Student: How does a binder grip a surface where charged side chains and exposed backbone lie among small hydrophobic patches? That is the problem posed by this site on a lysophospholipase L1-like esterase from Aestuariispira.

The target sequence is: MAVTHICFLGASTTEGQGDETGLGWPGRLMDLTYPATEGGRPAAYNLGVRGQTTRMQAKRWEAECLERLPDYGKCALVASFGLNDVARVDGGPPRVPMRRTLETVRAVMEKAGSLGEVLWLGPAPVDESVMPIVSEAGYEFLFTHEAIGELNQNYIRLAAELDIPYLDLFTPLLGDAGYLAALKANDGLHPTGDGYQIVAERVAVWDAWRCLTG

The starting nanobody is: QVQLVESGGGLVQAGGSLRLSCAVSGRISDDEAVGWFRQAPGKEREFVATIRMPLGWKLYADSVKGRFTISRDTAKNMVFLQMNSLKIEDTALYYCAVKTEGRRAYLDRESVYDYWGQGTQVTVSS

Here is the predicted structure of the unmutated complex.
Amino acid sequence: MAVTHICFLGASTTEGQGDETGLGWPGRLMDLTYPATEGGRPAAYNLGVRGQTTRMQAKRWEAECLERLPDYGKCALVASFGLNDVARVDGGPPRVPMRRTLETVRAVMEKAGSLGEVLWLGPAPVDESVMPIVSEAGYEFLFTHEAIGELNQNYIRLAAELDIPYLDLFTPLLGDAGYLAALKANDGLHPTGDGYQIVAERVAVWDAWRCLTG
Amino acid sequence: QVQLVESGGGLVQAGGSLRLSCAVSGRISDDEAVGWFRQAPGKEREFVATIRMPLGWKLYADSVKGRFTISRDTAKNMVFLQMNSLKIEDTALYYCAVKTEGRRAYLDRESVYDYWGQGTQVTVSS
Repeated sequence: MAVTHICFLGASTTEGQGDETGLGWPGRLMDLTYPATEGGRPAAYNLGVRGQTTRMQAKRWEAECLERLPDYGKCALVASFGLNDVARVDGGPPRVPMRRTLETVRAVMEKAGSLGEVLWLGPAPVDESVMPIVSEAGYEFLFTHEAIGELNQNYIRLAAELDIPYLDLFTPLLGDAGYLAALKANDGLHPTGDGYQIVAERVAVWDAWRCLTG
Repeated sequence: QVQLVESGGGLVQAGGSLRLSCAVSGRISDDEAVGWFRQAPGKEREFVATIRMPLGWKLYADSVKGRFTISRDTAKNMVFLQMNSLKIEDTALYYCAVKTEGRRAYLDRESVYDYWGQGTQVTVSS
């Protein structure tokens, strides 16, 4: 049976902040995978919420998915979280310590597979040359590739332990001139639509996504 | 009609290992998950482990985490349970079960599984 319902979990980069079209990578991915001239496009729900840590997402993901994923459908969850956890705010420590992030993500991912097929996207890089950035609320957020890289490596290990398909976005996007340019064209954390298109294209050719949508 | 055949049970000493197999016969294009459950004498059947067939997500009961491993061979439509560091309390009749509907469900609940095998006995001696 073909997939019928997909929830996209995450924070601002899942929500699509900075994308002029409003699609974000989830909407662009759905357009790439399900051209308008072909039937069978599943319901897709963008559940990104700007600024959220994994702990905030852990409080809402299940209830939000249960409202959207019917008990009669073939369902999937595509998760991308933890970038906000590693941010240092106003010169302080990370918003969430790495150990706590991993405990939270493990608990979520171990339960998520009861609701559908689970796919996991790693964090994207930032433009370090413009860090720290100032949020809408006036707080300074510092993201570093050292911290994001550590998160990515821990996620690779955890995903392998849990046997959940994981797409490393960090490593290839570090060297992607188009992605870096899209970050510079906005705030250094959230790319423009060109950057979200690059992410969507990488997900579209990923074996796990193709297996799900096949 | 789906049929499930468990194999690999037997007598083993505590600390030893066994590998259970579940062969799923019949055409099941929409199989979502295959689970293992067990029933010790005088006890209710309890969840052991489950695996989603398409992409391999797994869940284990707390009592077996780190000792048991579930795996699948999608080409052969088979599921395996590798049981290591066996304890006397692992003695039970082990069943495989299939959830065939593409519906949202908590996969550690036996009530969501549509088809069941006859079971294979595992006996752990001291």

Tutor: It has to satisfy the polar groups it covers while fitting against the nonpolar ones. Every verdict on binding here, like every structure, comes from prediction rather than measurement. Residues are numbered sequentially along each chain, not by an antibody scheme.

Student: What does P54R do in the binder's CDR2?

Tutor: It is predicted to improve binding, and it is kept. Pro54 rests against the target's Glu117, whereas Arg54 hydrogen-bonds to the target backbone at Met1, Cys211 and Leu212. Arginine probably helps by offering reach and hydrogen-bond donors that proline lacks.

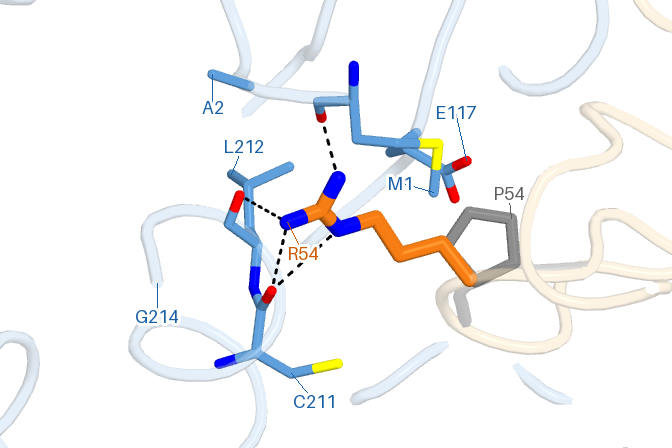
P54R is shown near Met1, Glu117, Cys211 and Leu212, with the old side chain gray, the new one orange and target residues blue. Only one of the repeated predictions is pictured each time, with dashes for its possible hydrogen bonds; the description keeps to bonds found in a majority of the models.

Student: With Arg54 in place, what about W57F in the same loop?

Tutor: This is a far better predicted binder and becomes the best design so far. Phe57 keeps tryptophan's contacts with the target's Glu110, Gly113 and Ile164, but gives up Val118 and a hydrogen bond to the Met109 backbone. The binder's Leu107 gains a backbone hydrogen bond with target Ser114, so the smaller ring may let the loops settle closer.

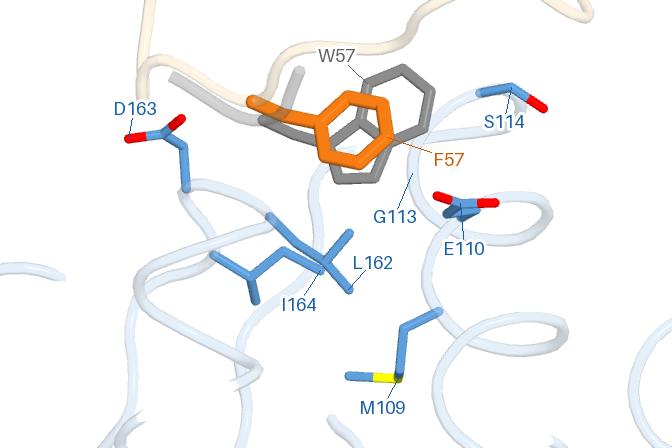
W57F is shown with target residues Met109, Glu110, Gly113 and Ile164.

Student: How does R103K+Y106L fare in CDR3?

Tutor: The pair is expected to hurt badly and is dropped. Arg103 lies against the target's Asp71, which lysine only grazes. Leu106 still meets target Lys111 and Ser114, but loses tyrosine's contact with Leu115 and its hydrogen bond to Glu62. Both positions loosen, and this trial cannot divide the blame.

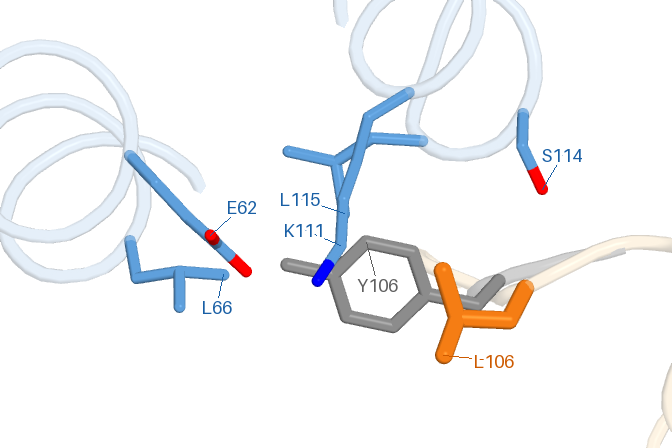
Y106L is shown with target residues Glu62, Lys111, Ser114 and Leu115.

Student: And G56H+F57Y, back in CDR2?

Tutor: Together they are predicted to be very harmful, so neither stays. Before the edits, Gly56 just brushes the target's Asp163 and Phe57 sits on Glu110, Gly113 and Ile164. The variant cannot be placed reliably, leaving no new contacts to explain the result. Either added bulk at 56 or a hydroxyl at 57 might crowd the loop.

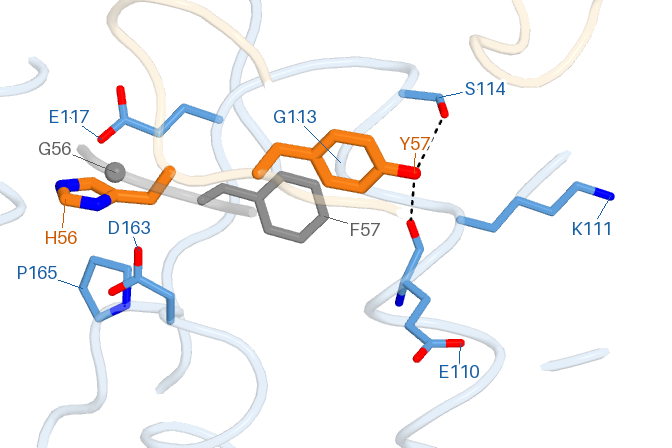
G56H+F57Y is shown near target residues Glu110, Gly113, Asp163 and Pro165.

Student: What happens with L59V?

Tutor: It makes a much poorer predicted binder, and leucine stays. Leu59 leans on the target's Glu110, while the shorter valine touches Ser114 instead. The binder's Leu55 and Lys58 also lose their packing against target Pro165 and Asp163, which suggests that branching nearer the backbone shifts how CDR2 sits.

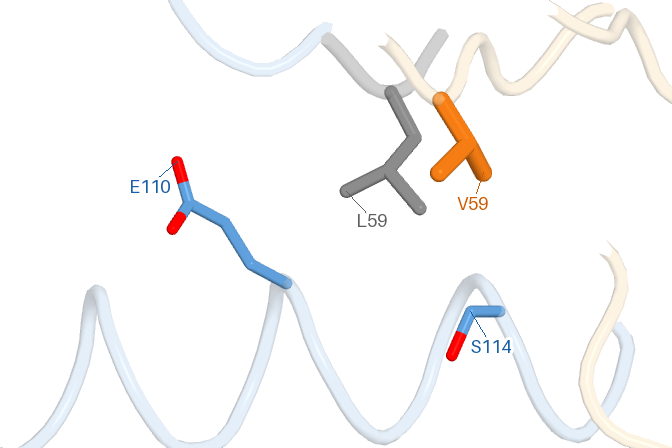
L59V is shown with target residues Glu110 and Ser114.

Student: What does Y106H do on its own?

Tutor: It is predicted to impair binding severely and is discarded. Histidine still touches the target's Lys111 and Leu115, and it hydrogen-bonds to Ser114, but it no longer reaches Glu62. Its smaller, more polar ring probably fills this space between helices less well.

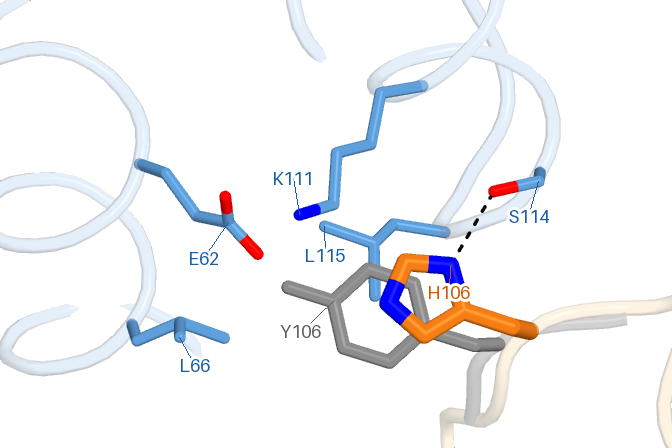
Y106H is shown among target residues Glu62, Lys111, Ser114 and Leu115.

Student: And Y106R?

Tutor: That too is expected to hurt greatly, so Tyr106 remains. Of tyrosine's target partners, Glu62, Lys111, Ser114 and Leu115, arginine keeps only Leu115. A flexible, charged chain seems a poor substitute for a broad ring, particularly near the positive Lys111.

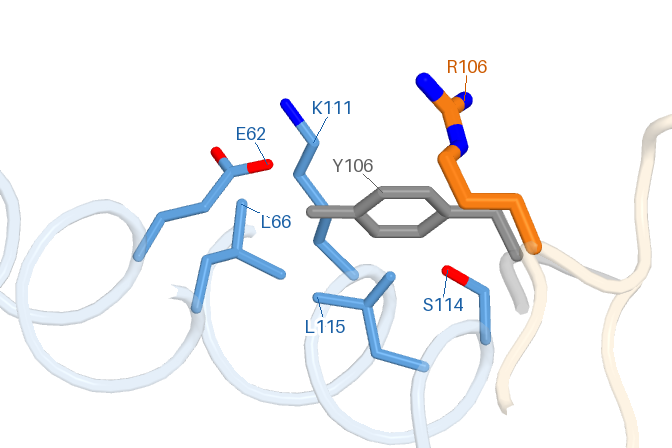
Y106R is shown with target residues Glu62, Leu66, Lys111 and Leu115.

Student: How about L55R in CDR2?

Tutor: It is predicted to be very harmful and is not kept. Leu55 touches the target's Glu117, Pro165 and Cys211. Arginine adds a salt bridge to Glu117 and a hydrogen bond to the Ala208 backbone, but loses Cys211, and the binder's Arg54 and Lys58 each give up a contact. The new polar bonds may not repay the cost of putting a charge in a largely nonpolar patch.

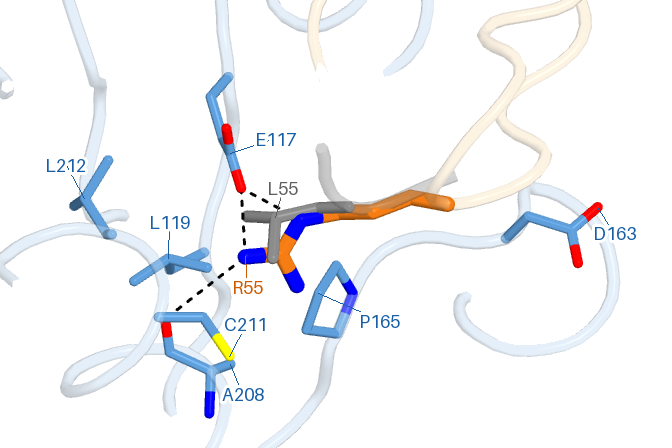
L55R is shown with target residues Glu117, Pro165, Ala208 and Cys211.

Student: What comes of E101L in CDR3?

Tutor: The result is a poorer predicted binder, so glutamate stays. Glu101 forms a salt bridge with the target's Lys74 and a hydrogen bond to the Met1 backbone. Leucine still touches Met1 but makes neither bond, which likely explains the loss.

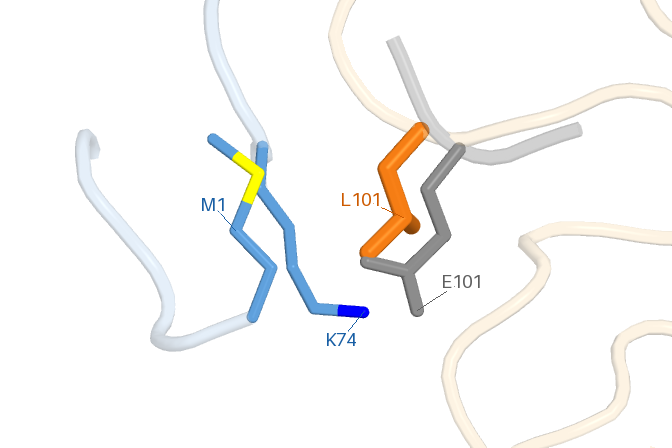
E101L is shown beside target residues Met1 and Lys74.

Student: What about R52A+R103Y, with one edit in each of those loops?

Tutor: The combination is predicted to impair binding greatly and is dropped. Arg52 pairs with the target's Glu117 and hydrogen-bonds to the backbone of Gly113, Ser114 and Gly116, where a helix ends. Arg103 rests on target Asp71. Alanine cannot reproduce arginine's network, but with two edits and no dependable model of the complex, the cause remains uncertain.

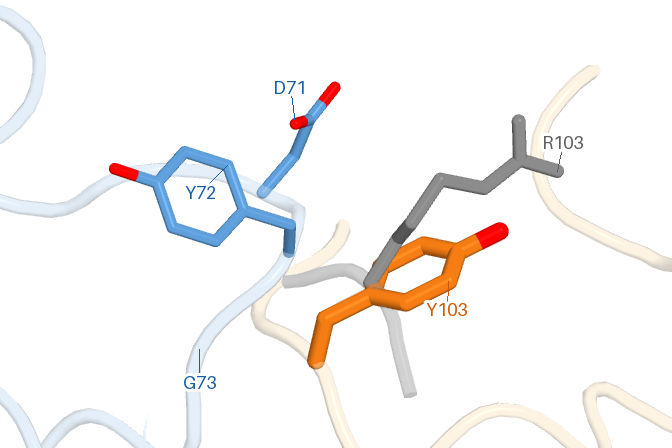
R103Y is shown with target residues Asp71, Tyr72 and Gly73.

Student: How does L107D turn out?

Tutor: It is expected to hurt a great deal and is set aside. Leu107 in CDR3 lies against the target's Ser114, and their backbones share a hydrogen bond. The variant has no trustworthy placement, so it is only an inference that leucine's nonpolar bulk supports that pairing.

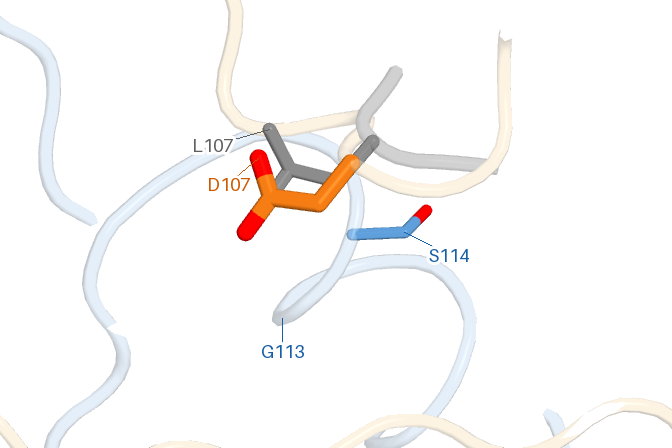
L107D, laid onto the earlier design's pose, is shown with target residues Gly113 and Ser114.

Student: And L107S, which carries no charge?

Tutor: It is also a far poorer predicted binder, and Leu107 stays. Again the complex is too uncertain to show what becomes of the contact with target Ser114. Charge alone cannot explain both results, and the loss of a large hydrophobic side chain is the likelier common cause.

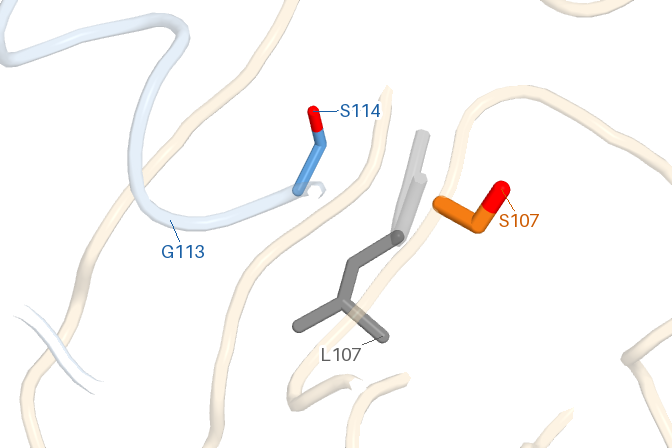
L107S is shown with target residues Gly113 and Ser114.

Student: What does L55F+V112T do?

Tutor: The pair is predicted to be helpful, and both edits enter the best design so far. Phe55 retains leucine's contacts with the target's Glu117, Pro165 and Cys211, and adds Leu119 and Ala208. Elsewhere, the binder's Asp31 in CDR1 gains bonds to target Lys74 and Met1, while its Arg54, Lys58 and Arg104 each lose a contact. Binder position 112 in CDR3 has no steady contact before or after. Fuller coverage of the nonpolar patch is a plausible reason for the gain, though neither edit is tested alone.

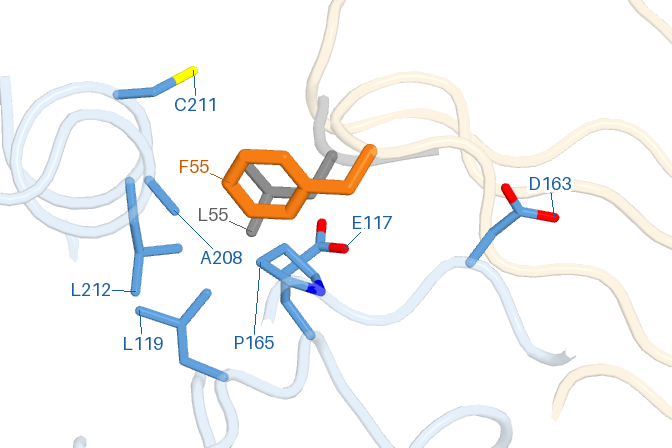
L55F is shown with target residues Glu117, Leu119, Pro165, Ala208 and Cys211.

Student: On that design, what is the effect of G102W?

Tutor: It is predicted to be harmless but brings no clear gain, so glycine stays. Gly102 in CDR3 makes a backbone hydrogen bond with the target's Cys75, which tryptophan trades for packing against Lys74 and Gly116. The binder's Arg104 gains contacts while Arg54 and Arg103 lose some, and the changes appear to cancel.

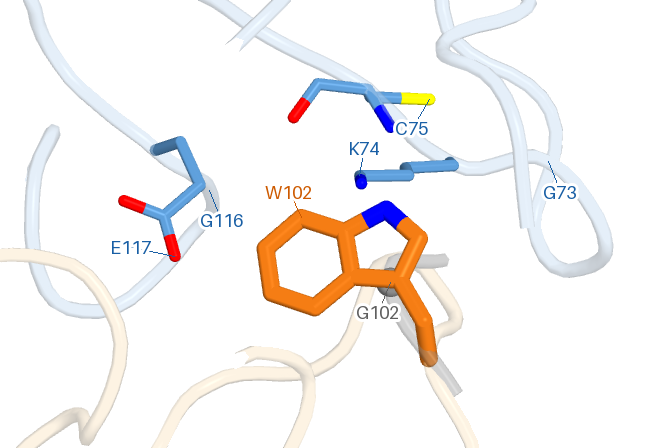
G102W is shown with target residues Gly73, Lys74, Cys75 and Gly116.

Student: And Y106F?

Tutor: Predicted binding is about the same, and tyrosine is retained. Phenylalanine loses the hydrogen bond to the target's Glu62 but nestles against that residue, along with Lys111, Ser114 and Leu115. Set beside the histidine and arginine trials, this suggests that the six-membered ring matters more than the hydroxyl.

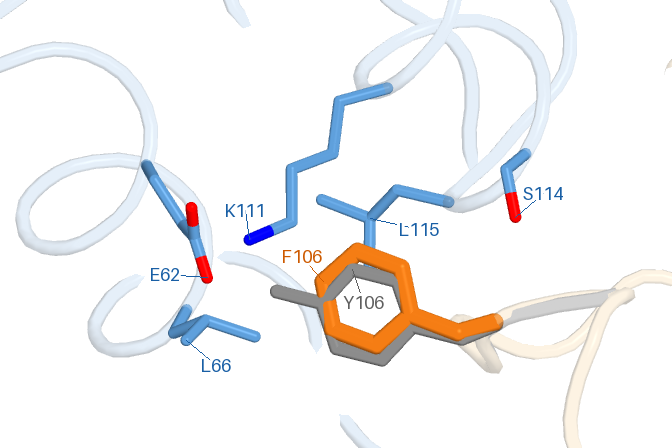
Y106F is shown among target residues Glu62, Lys111, Ser114 and Leu115.

Student: Which design is best overall?

Tutor: The one carrying P54R+L55F+W57F+V112T. It is a far better predicted binder than the start, and its interface is modelled with confidence.

Its sequence is: QVQLVESGGGLVQAGGSLRLSCAVSGRISDDEAVGWFRQAPGKEREFVATIRMRFGFKLYADSVKGRFTISRDTAKNMVFLQMNSLKIEDTALYYCAVKTEGRRAYLDRESTYDYWGQGTQVTVSS

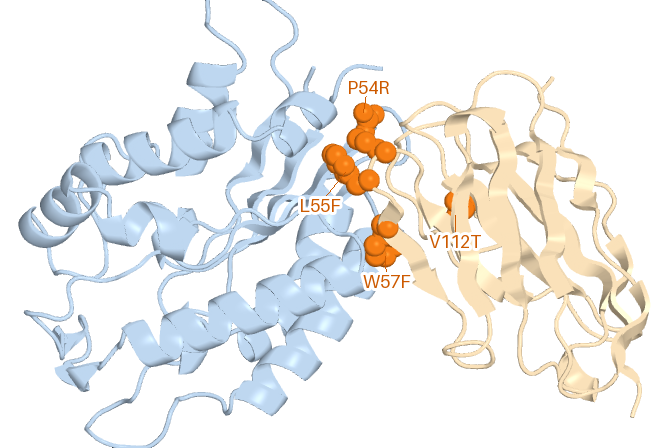
The whole final complex is shown with the target pale blue, the binder pale orange and the side chains that differ from the start as orange spheres.

Student: So what does this target want from a binder?

Tutor: In CDR2, the predictions favor arginines at 52 and 54, which reach the target's exposed backbone and Glu117. Beside them, they favor hydrophobic side chains: Phe55 on the target patch around Pro165 and Cys211, Phe57 against Gly113 and Ile164, and Leu59 on Glu110. The binder's Asp31, Lys58 and Lys65 add modelled salt bridges to Lys74, Asp163 and Glu110, though no trial edits them.

In CDR3, the favored design pairs its backbone with the target's and lays Arg104 across target Leu66, Leu69 and Leu115. It keeps glutamate at 101, tyrosine or phenylalanine at 106, and leucine at 107. The predictions argue against arginine at 55, valine at 59, leucine at 101, histidine or arginine at 106, and small polar residues at 107. Where a nonpolar side chain already fits, an extra polar bond is not expected to make up for losing that fit.